Mutations in a minibinder against oomycete dihydrofolate reductase-thymidylate synthase

The target is the bifunctional dihydrofolate reductase-thymidylate synthase of Oomycota, possibly a single domain of it.

Target sequence: MSPRRLPVSLIAACSVNRVIGKQGRLPWNLPADWAFFSTATQNQVLVVGRRSFEEFDEPIPNRHTIVVSSTLQKLQVDATNARWPSVQFARTLEQALQLANTDPQYRNCNRVFVGGGERLYKEAMDSEVADSCYVSRVHQYITDGDTFFPEWTEQFPNLTYSAKTNGGRSIRCV

Starting minibinder: MTEEEKKAAKEYRKLIKKLYKEFKKENPEATFLDFINSPEFIKLMKEAEKENFERIVHIIAMEMAAEEGDGDLEFLIADKDN

Here is the predicted structure of the unmutated complex.
């Protein structure tokens, strides 16, 4: 058994009232938000729920994707792996983290990102497995959202980085 | 940041800005998002990972994205207390 344990970070984009989705879609399309997500997760392990994985025509390139689903079907796994052999599946977040720490294909990864959706974020928060939280906060109030990022500031009180768009500079750099 | 990290940040900032400028010359309509998904940036990130400077590159990219932002966004990284 490998003694290795990768750091774990949640990564999310949410509104000021913590909305992350509306009817299975993001309520916004902001290139800077995608830049944030892309640069943070590039070449790392990305753990996502099945619904989030299915929102895209293909796995996000240049990530090492692990899909979490409690209802895995062998036929679905086989179909996915026929196209994308390196995508791995787990039934729980705990199992996904074990894969990230033990499977040789992740040996050059430095961090595991948990990329949603709502159920997976809640599982991570309740089990307190994450070391940090990467948040893109969209300064909009969304009144008709149906999925939410958990309240996170009590579990992650130490702000180590921030930046704002519109000419803003980093407020905090450790 | 350690002195090594400060030095790396200066060098990476210079390199990333140069690569983005060159990318935009060849792709005048390209956005910063197009650049970070380019082979040039992906290669740079892989090299940074070998030296454990990937977080520095990420922070620089976030700062550059924030400067070119087309929405009202705030980017945050927050750690556990323990």
């Amino acid at each position: 058994m490998s003694p290795r344990r990768l750091p774990v970070s949640l990564i999310a984009a949410c509104s000021v009232n913590r909305v992350i989705g509306k009817q299975g879609r993001l309520p916004w399309n902001l290139p800077a938000d995608w830049a944030f997500f892309s640069t943070a997760t590039q070449n790392q392990v990305l753990v996502v729920g099945r619904r989030s994985f299915e929102e895209f025509d293909e796995p996000i390139p240049n990530r090492h994707t692990i899909v979490v689903s409690s209802t895995l079907q062998k036929l679905q796994v086989d179909a996915t792996n026929a196209r994308w052999p390196s995508v791995q599946f787990a039934r729980t977040l705990e199992q996904a983290l074990q894969l990230a720490n033990t499977d040789p294909q992740y040996r050059n990864c430095n961090r595991v990102f948990v990329g949603g959706g709502e159920r997976l974020y809640k599982e991570a928060m309740d089990s307190e497995v994450a070391d940090s939280c990467y948040v893109s906060r969209v300064h909009q109030y969304i009144t008709d959202g149906d999925t939410f990022f958990p309240e996170w500031t009590e579990q992650f009180p130490n702000l180590t980085y921030s930046a704002k768009t519109n000419g803003g500079r980093s407020i905090r750099c450790v | 940041m350690t002195e090594e990290e400060k030095k790396a940040a200066k060098e990476y900032r210079k390199l990333i800005k140069k690569l983005y400028k060159e990318f935009k010359k060849e792709n005048p309509e390209a956005t910063f998002l197009d650049f970070i998904n380019s082979p040039e940036f992906i290669k740079l990130m892989k090299e940074a990972e070998k030296e454990n400077f990937e977080r520095i590159v990420h922070i620089i990219a976030m700062e550059m994205a924030a400067e070119e932002g087309d929405g009202d966004l705030e980017f945050l990284i927050a750690d556990k207390d323990n």

All structures and outcomes here are computed rather than measured, so real binding may differ.

Candidate 1 mutates phenylalanine 75 to isoleucine. Predicted binding is essentially unchanged, and the starting design remains the reference. On the binder's strand, isoleucine gives up the ring's contacts with target Ala32, Ser136 and Thr165 but reaches Tyr161. It still touches target Phe36 and keeps the backbone hydrogen bond to Ala163, which may be enough here.

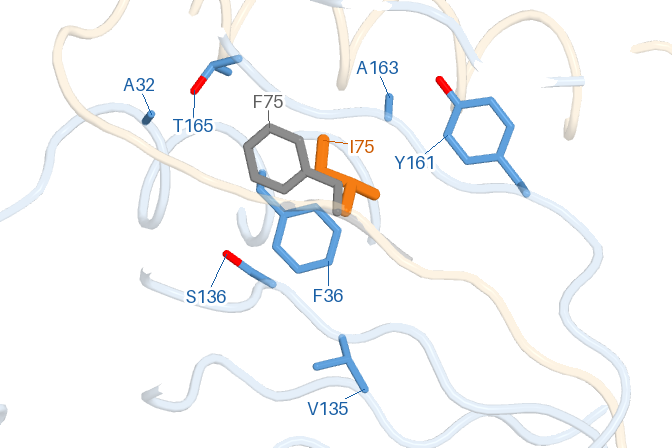
Phenylalanine 75 (gray) to isoleucine (orange), with target residues including Phe36, Tyr161 and Ala163 in blue. The close-ups each come from a single predicted structure, whose polar contacts are dashed; some don't hold up in repeat predictions, and the text doesn't count them.

Candidate 2 grafts alanine 78 to leucine onto the reference, which greatly improves its modelled grip. Alanine, also on the strand, touches target Phe156; leucine adds Trp152 and Leu159 while keeping the backbone pairing with Cys133. The larger side chain probably fills a hydrophobic pocket that alanine leaves mostly empty. This becomes the reference.

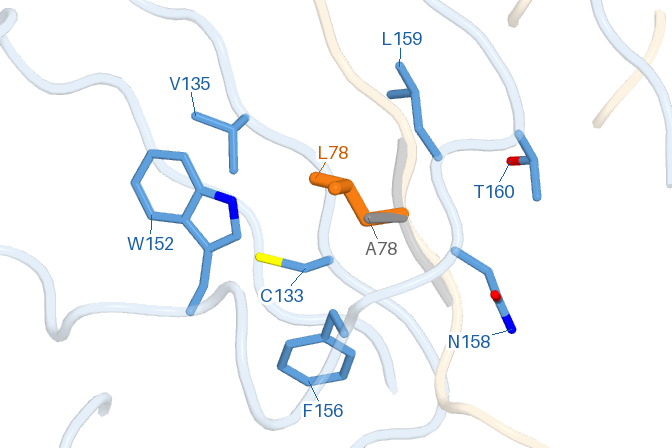
Alanine 78 to leucine, with target Trp152, Phe156 and Leu159.

Candidate 3, with glycine 71 to glutamate, is a weaker predicted hit than the reference and is dropped. This binder loop residue keeps its backbone hydrogen bond to target Thr165 and gains contact with Leu30. Elsewhere, binder Ile36 and Ile42 part from target Ser38 and Gln42, possibly outweighing the local gain.

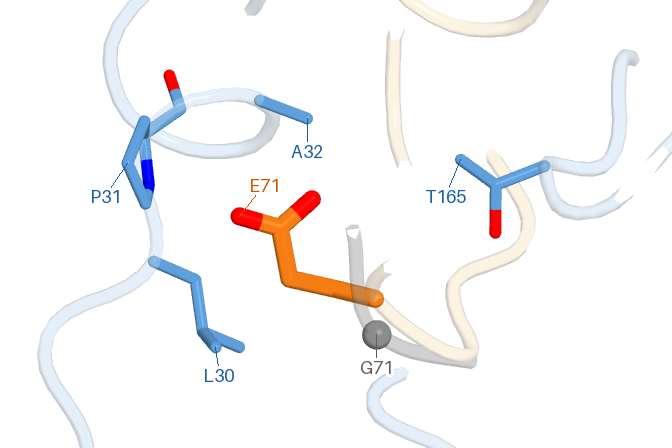
Glycine 71 to glutamate, with target Leu30 and Thr165.

Candidate 4 mutates glycine 69 to phenylalanine. Computed affinity declines, and the reference stands. Glycine, in the binder's fourth helix, only grazes the target, whereas the ring rests against target Pro31 and Ala32. Accommodating it may have a cost, since binder His58 loses its hydrogen bond to target Tyr134 and binder Glu63 leaves target Ile171.

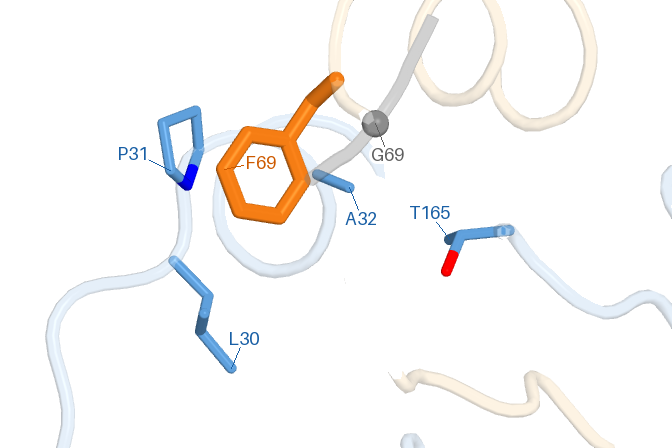
Glycine 69 to phenylalanine, with target Pro31 and Ala32.

Candidate 5 combines glycine 69 to phenylalanine with glycine 71 to glutamate. In the modelled complex the pair enhances affinity, and it becomes the reference. The ring again meets target Pro31 and Ala32, but the glutamate now lies along target Leu30, Pro31 and Ala32 and hydrogen-bonds to the Ala32 backbone. Each mutation alone is unfavorable, so the ring may help seat the glutamate.

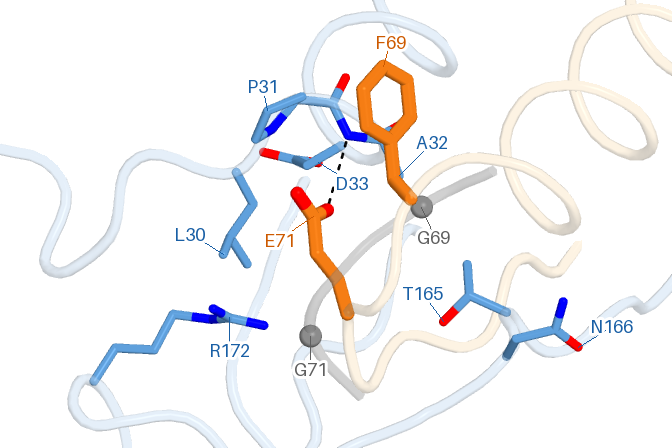
Glycine 69 to phenylalanine and glycine 71 to glutamate, with target Leu30, Pro31 and Ala32.

Candidate 6 mutates arginine 55 to glutamate and isoleucine 59 to leucine, both in the fourth helix. Predicted binding is severely impaired, and neither is kept. Leucine preserves the contact with target Tyr161, while glutamate loses arginine's hydrogen bond to target Thr160 and finds no lasting partner. The charge reversal is the likelier cause, though it is not tested alone.

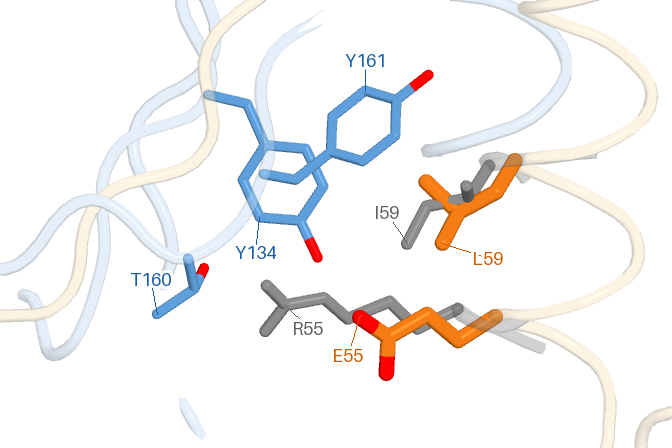
Arginine 55 to glutamate and isoleucine 59 to leucine, with target Thr160 and Tyr161.

Candidate 7 adds lysine 46 to arginine and leucine 73 to alanine, leaving the expected grip about the same and the reference in place. Arginine, in the third helix, gains a hydrogen bond to target Asn43. On the strand, alanine sheds contacts with target Leu30, Ala32, Asp33 and Val138 but still pairs with the Thr165 backbone. The effects may cancel, or both may be small.

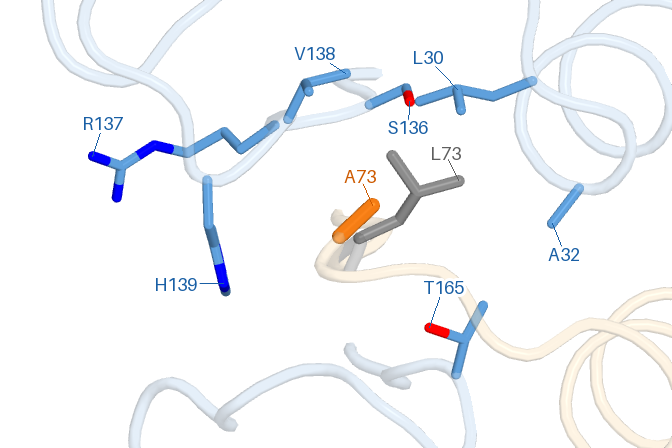
Leucine 73 to alanine, with target Leu30, Val138 and Thr165.

Candidate 8, with leucine 33 to lysine and histidine 58 to asparagine, is a weaker computed hit and is set aside. In the second helix, lysine retains target Trp34 but loses Pro31 and Ala35, a nonpolar patch unlikely to suit a charge. In the fourth helix, asparagine still hydrogen-bonds to target Thr39 but no longer reaches Tyr134. Either mutation could be responsible.

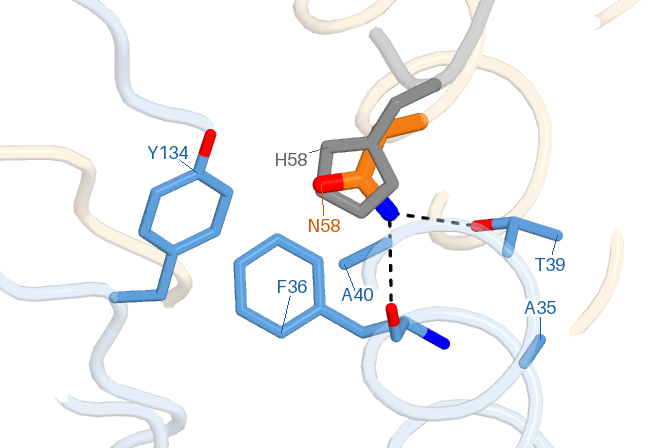
Histidine 58 to asparagine, with target Phe36, Thr39 and Tyr134.

Candidate 9 mutates phenylalanine 41 to tyrosine. Predicted affinity falls below that of the reference, which is retained. Either ring, from the third helix, touches target Thr39 and Gln42, and the added hydroxyl finds no hydrogen bond on the target. Binder Met45 loses target Thr39 and binder Arg55 nears the like-charged target Arg111, which may account for the decline.

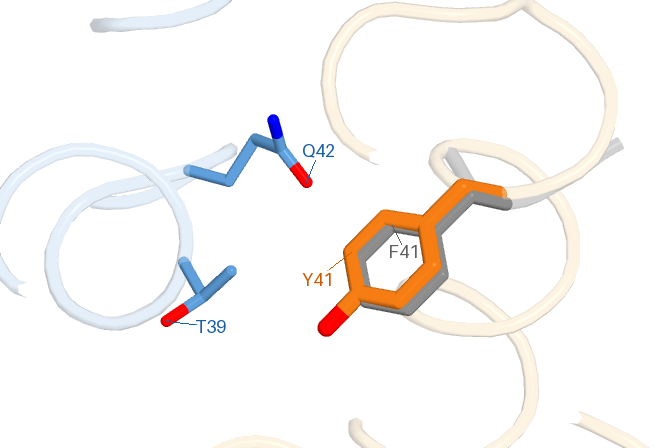
Phenylalanine 41 to tyrosine, with target Thr39 and Gln42.

Candidate 10 pairs methionine 45 to glycine with glutamate 71 to aspartate. In the modelled complex this is affinity-neutral, and it is not carried forward. Glycine removes a third-helix contact with target Thr39. Aspartate loses target Pro31 but keeps the hydrogen bond to the Ala32 backbone, suggesting that a shorter acid can serve.

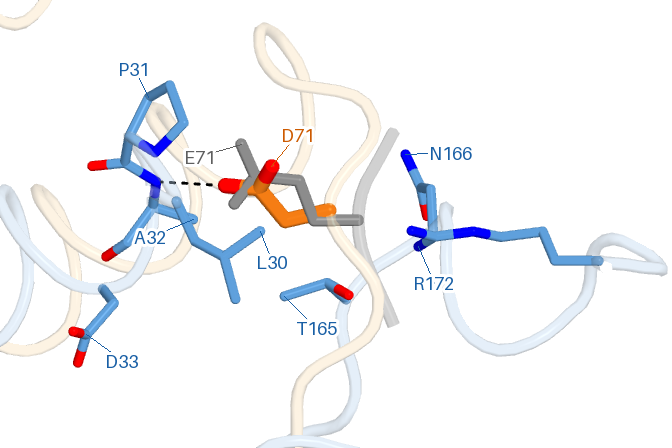
Glutamate 71 to aspartate, with target Leu30, Pro31 and Ala32.

Candidate 11 mutates glutamate 54 to aspartate and leucine 76 to valine. Binding is predicted to be impaired, so the reference holds. Aspartate, in the fourth helix, still hydrogen-bonds to target Asn110. Valine keeps the strand paired with target Val135 but falls short of Arg137 and Ser162, and binder Leu78 loses target Trp152. Thinner strand packing is a plausible cause, although the mutations are not separated.

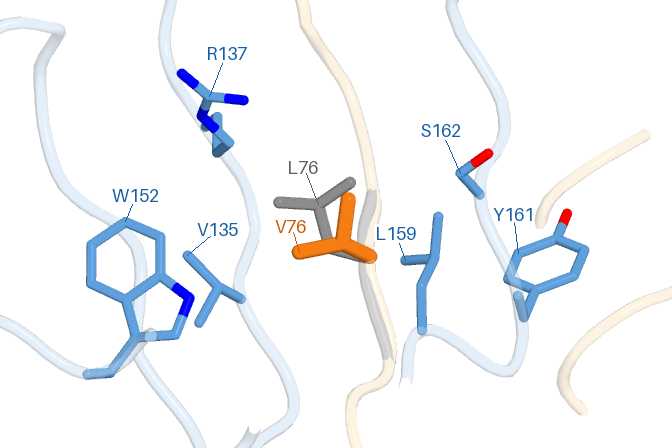
Leucine 76 to valine, with target Val135, Arg137 and Ser162.

Candidate 12 introduces methionine 62 to glycine, which greatly tightens the predicted grip and gives a new reference. Methionine, in the fourth helix, lies against target Ala35 and Phe36, whereas glycine hardly reaches the target. Binder Met1 and Glu5 now engage target Tyr161, while some contacts with target Gln42 and Asn43 lapse. Glycine usually destabilizes a helix, but removing bulk here may let the helices settle more favorably onto the target.

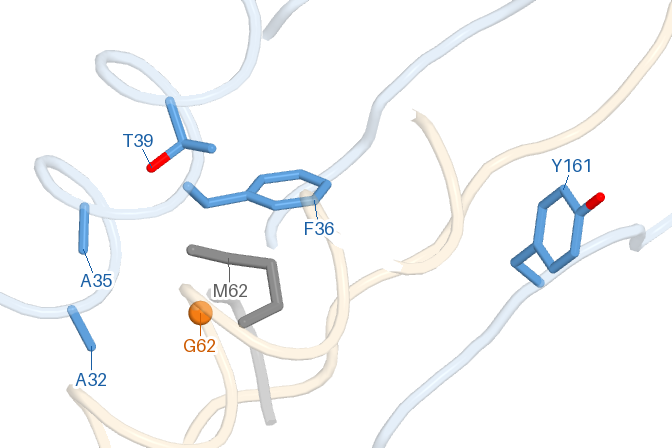
Methionine 62 to glycine, with target Ala35, Phe36 and Tyr161.

Candidate 13, with leucine 73 to methionine, is a comparable predicted hit and is not adopted. Methionine trades target Val138 for Leu30 and keeps the backbone bonds to Thr165. Together with the earlier alanine, this suggests that the backbone matters more than the side chain here.

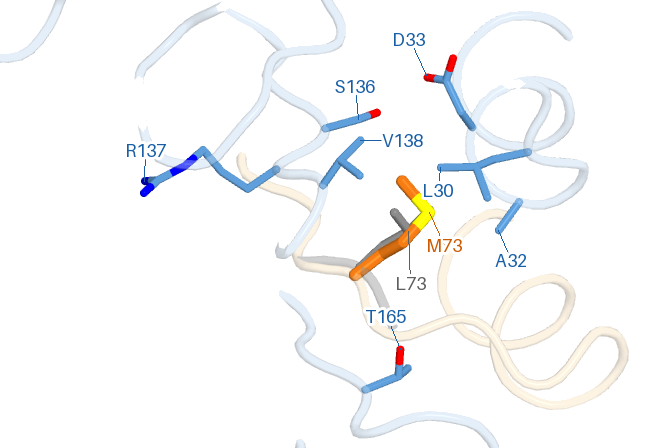
Leucine 73 to methionine, with target Leu30, Val138 and Thr165.

Candidate 14 mutates leucine 33 to histidine and aspartate 79 to arginine. Expected affinity declines, and both are discarded. Histidine keeps leucine's partners and adds a hydrogen bond to the target Pro31 backbone. Arginine, at the strand's end, touches target Thr160 but lacks aspartate's hydrogen bond to it. That loss, or greater polarity at binder position 33, could explain the result.

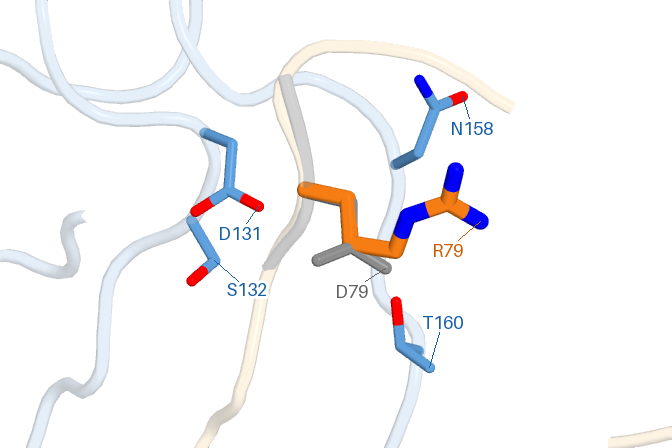
Aspartate 79 to arginine, with target Asn158 and Thr160.

Candidate 15, glutamate 5 to glutamine, is affinity-neutral in the computed complex, and the reference stays. This first-helix residue packs less against target Tyr161 but still hydrogen-bonds to it, so the charge seems dispensable.

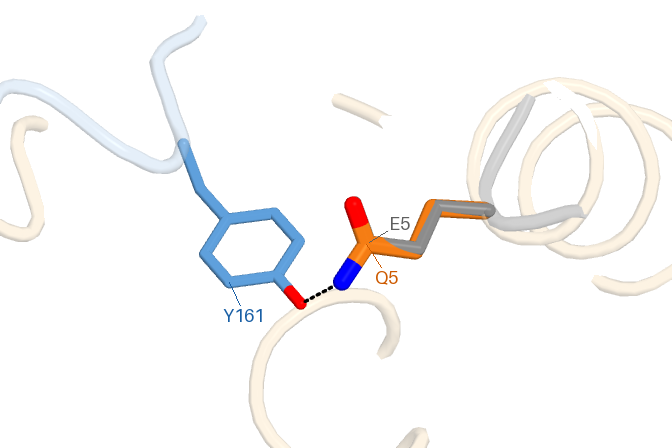
Glutamate 5 to glutamine, with target Tyr161.

Candidate 16 mutates glutamate 54 to glutamine. Modelled binding is about the same, and the mutation is not kept. In the current reference the glutamate only brushes target Arg111, and glutamine makes no persistent contact, so there is apparently little to lose.

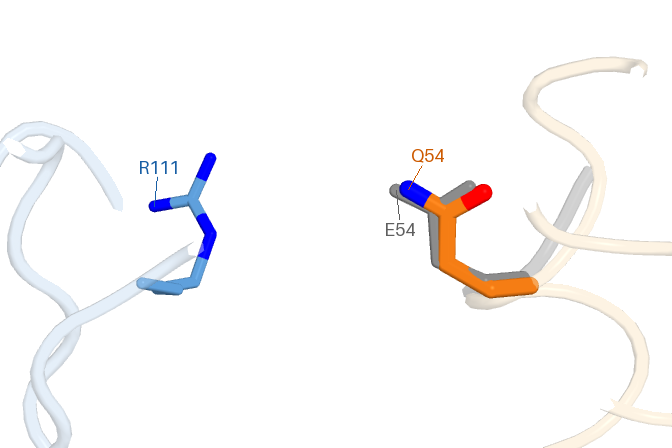
Glutamate 54 to glutamine, with target Arg111.

Candidate 17 grafts on histidine 58 to alanine, leaving the predicted grip much as it was, so the reference remains. Alanine still touches target Phe36, Thr39 and Ala40 but loses Tyr134. Binder Arg55 gains hydrogen bonds to target Tyr134 and Ser132, perhaps compensating.

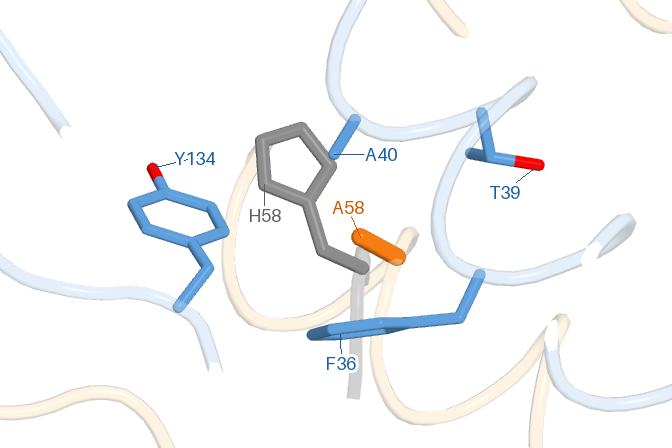
Histidine 58 to alanine, with target Phe36, Thr39, Ala40 and Tyr134.

Candidate 18, with glutamate 49 to aspartate and histidine 58 to phenylalanine, is a comparable computed hit and does not replace the reference. Aspartate keeps the third helix's hydrogen bond to target Asn110. Phenylalanine covers the same target residues as histidine without hydrogen-bonding to target Tyr134, again suggesting that this bond is optional.

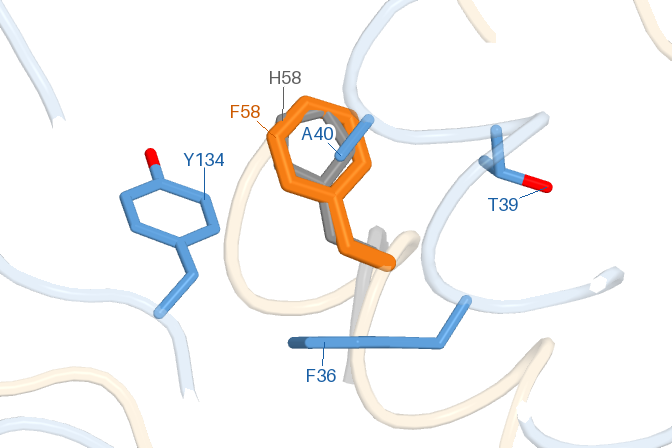
Histidine 58 to phenylalanine, with target Phe36, Thr39, Ala40 and Tyr134.

The best design overall is candidate 12, carrying methionine 62 to glycine, glycine 69 to phenylalanine, glycine 71 to glutamate and alanine 78 to leucine. It is predicted to bind far better than the start, and its interface is modelled with confidence.

Final sequence: MTEEEKKAAKEYRKLIKKLYKEFKKENPEATFLDFINSPEFIKLMKEAEKENFERIVHIIAGEMAAEEFDEDLEFLILDKDN

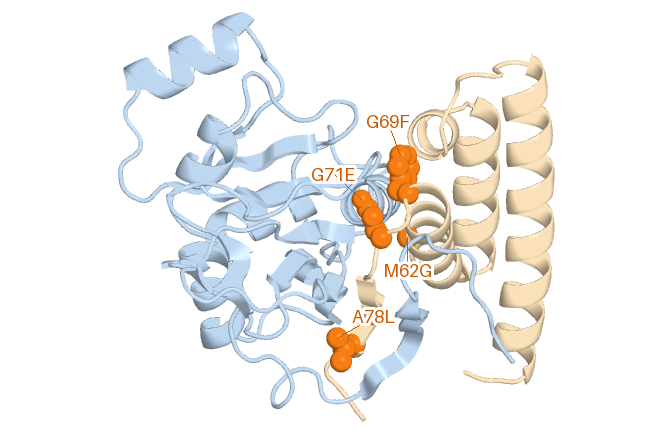
The final complex, with the target pale blue, the binder pale orange and side chains that differ from the start as orange spheres.

The predictions favor a binder whose strand, residues 73 to 79, pairs through its backbone with the target segments Cys133 to Arg137 and Asn158 to Thr165. Binder position 78 does best with a substantial hydrophobic side chain reaching target Trp152, Phe156 and Leu159. Leucine is probably preferable to valine at binder position 76, while 73 and 75 accept other nonpolar residues. In the binder's fourth helix and following loop, the predictions favor glycine over methionine at 62, and phenylalanine at 69 together with an acid at 71 that can bond to the target Ala32 backbone. With these in place, binder positions 5, 54 and 58 tolerate the replacements tried.

The predictions argue against making either the 69 or the 71 mutation alone, and against adding a hydroxyl to binder Phe41. Less certainly, because the evidence comes from paired mutations, they disfavor a polar residue at binder position 33 and charge reversals at binder Arg55 and Asp79.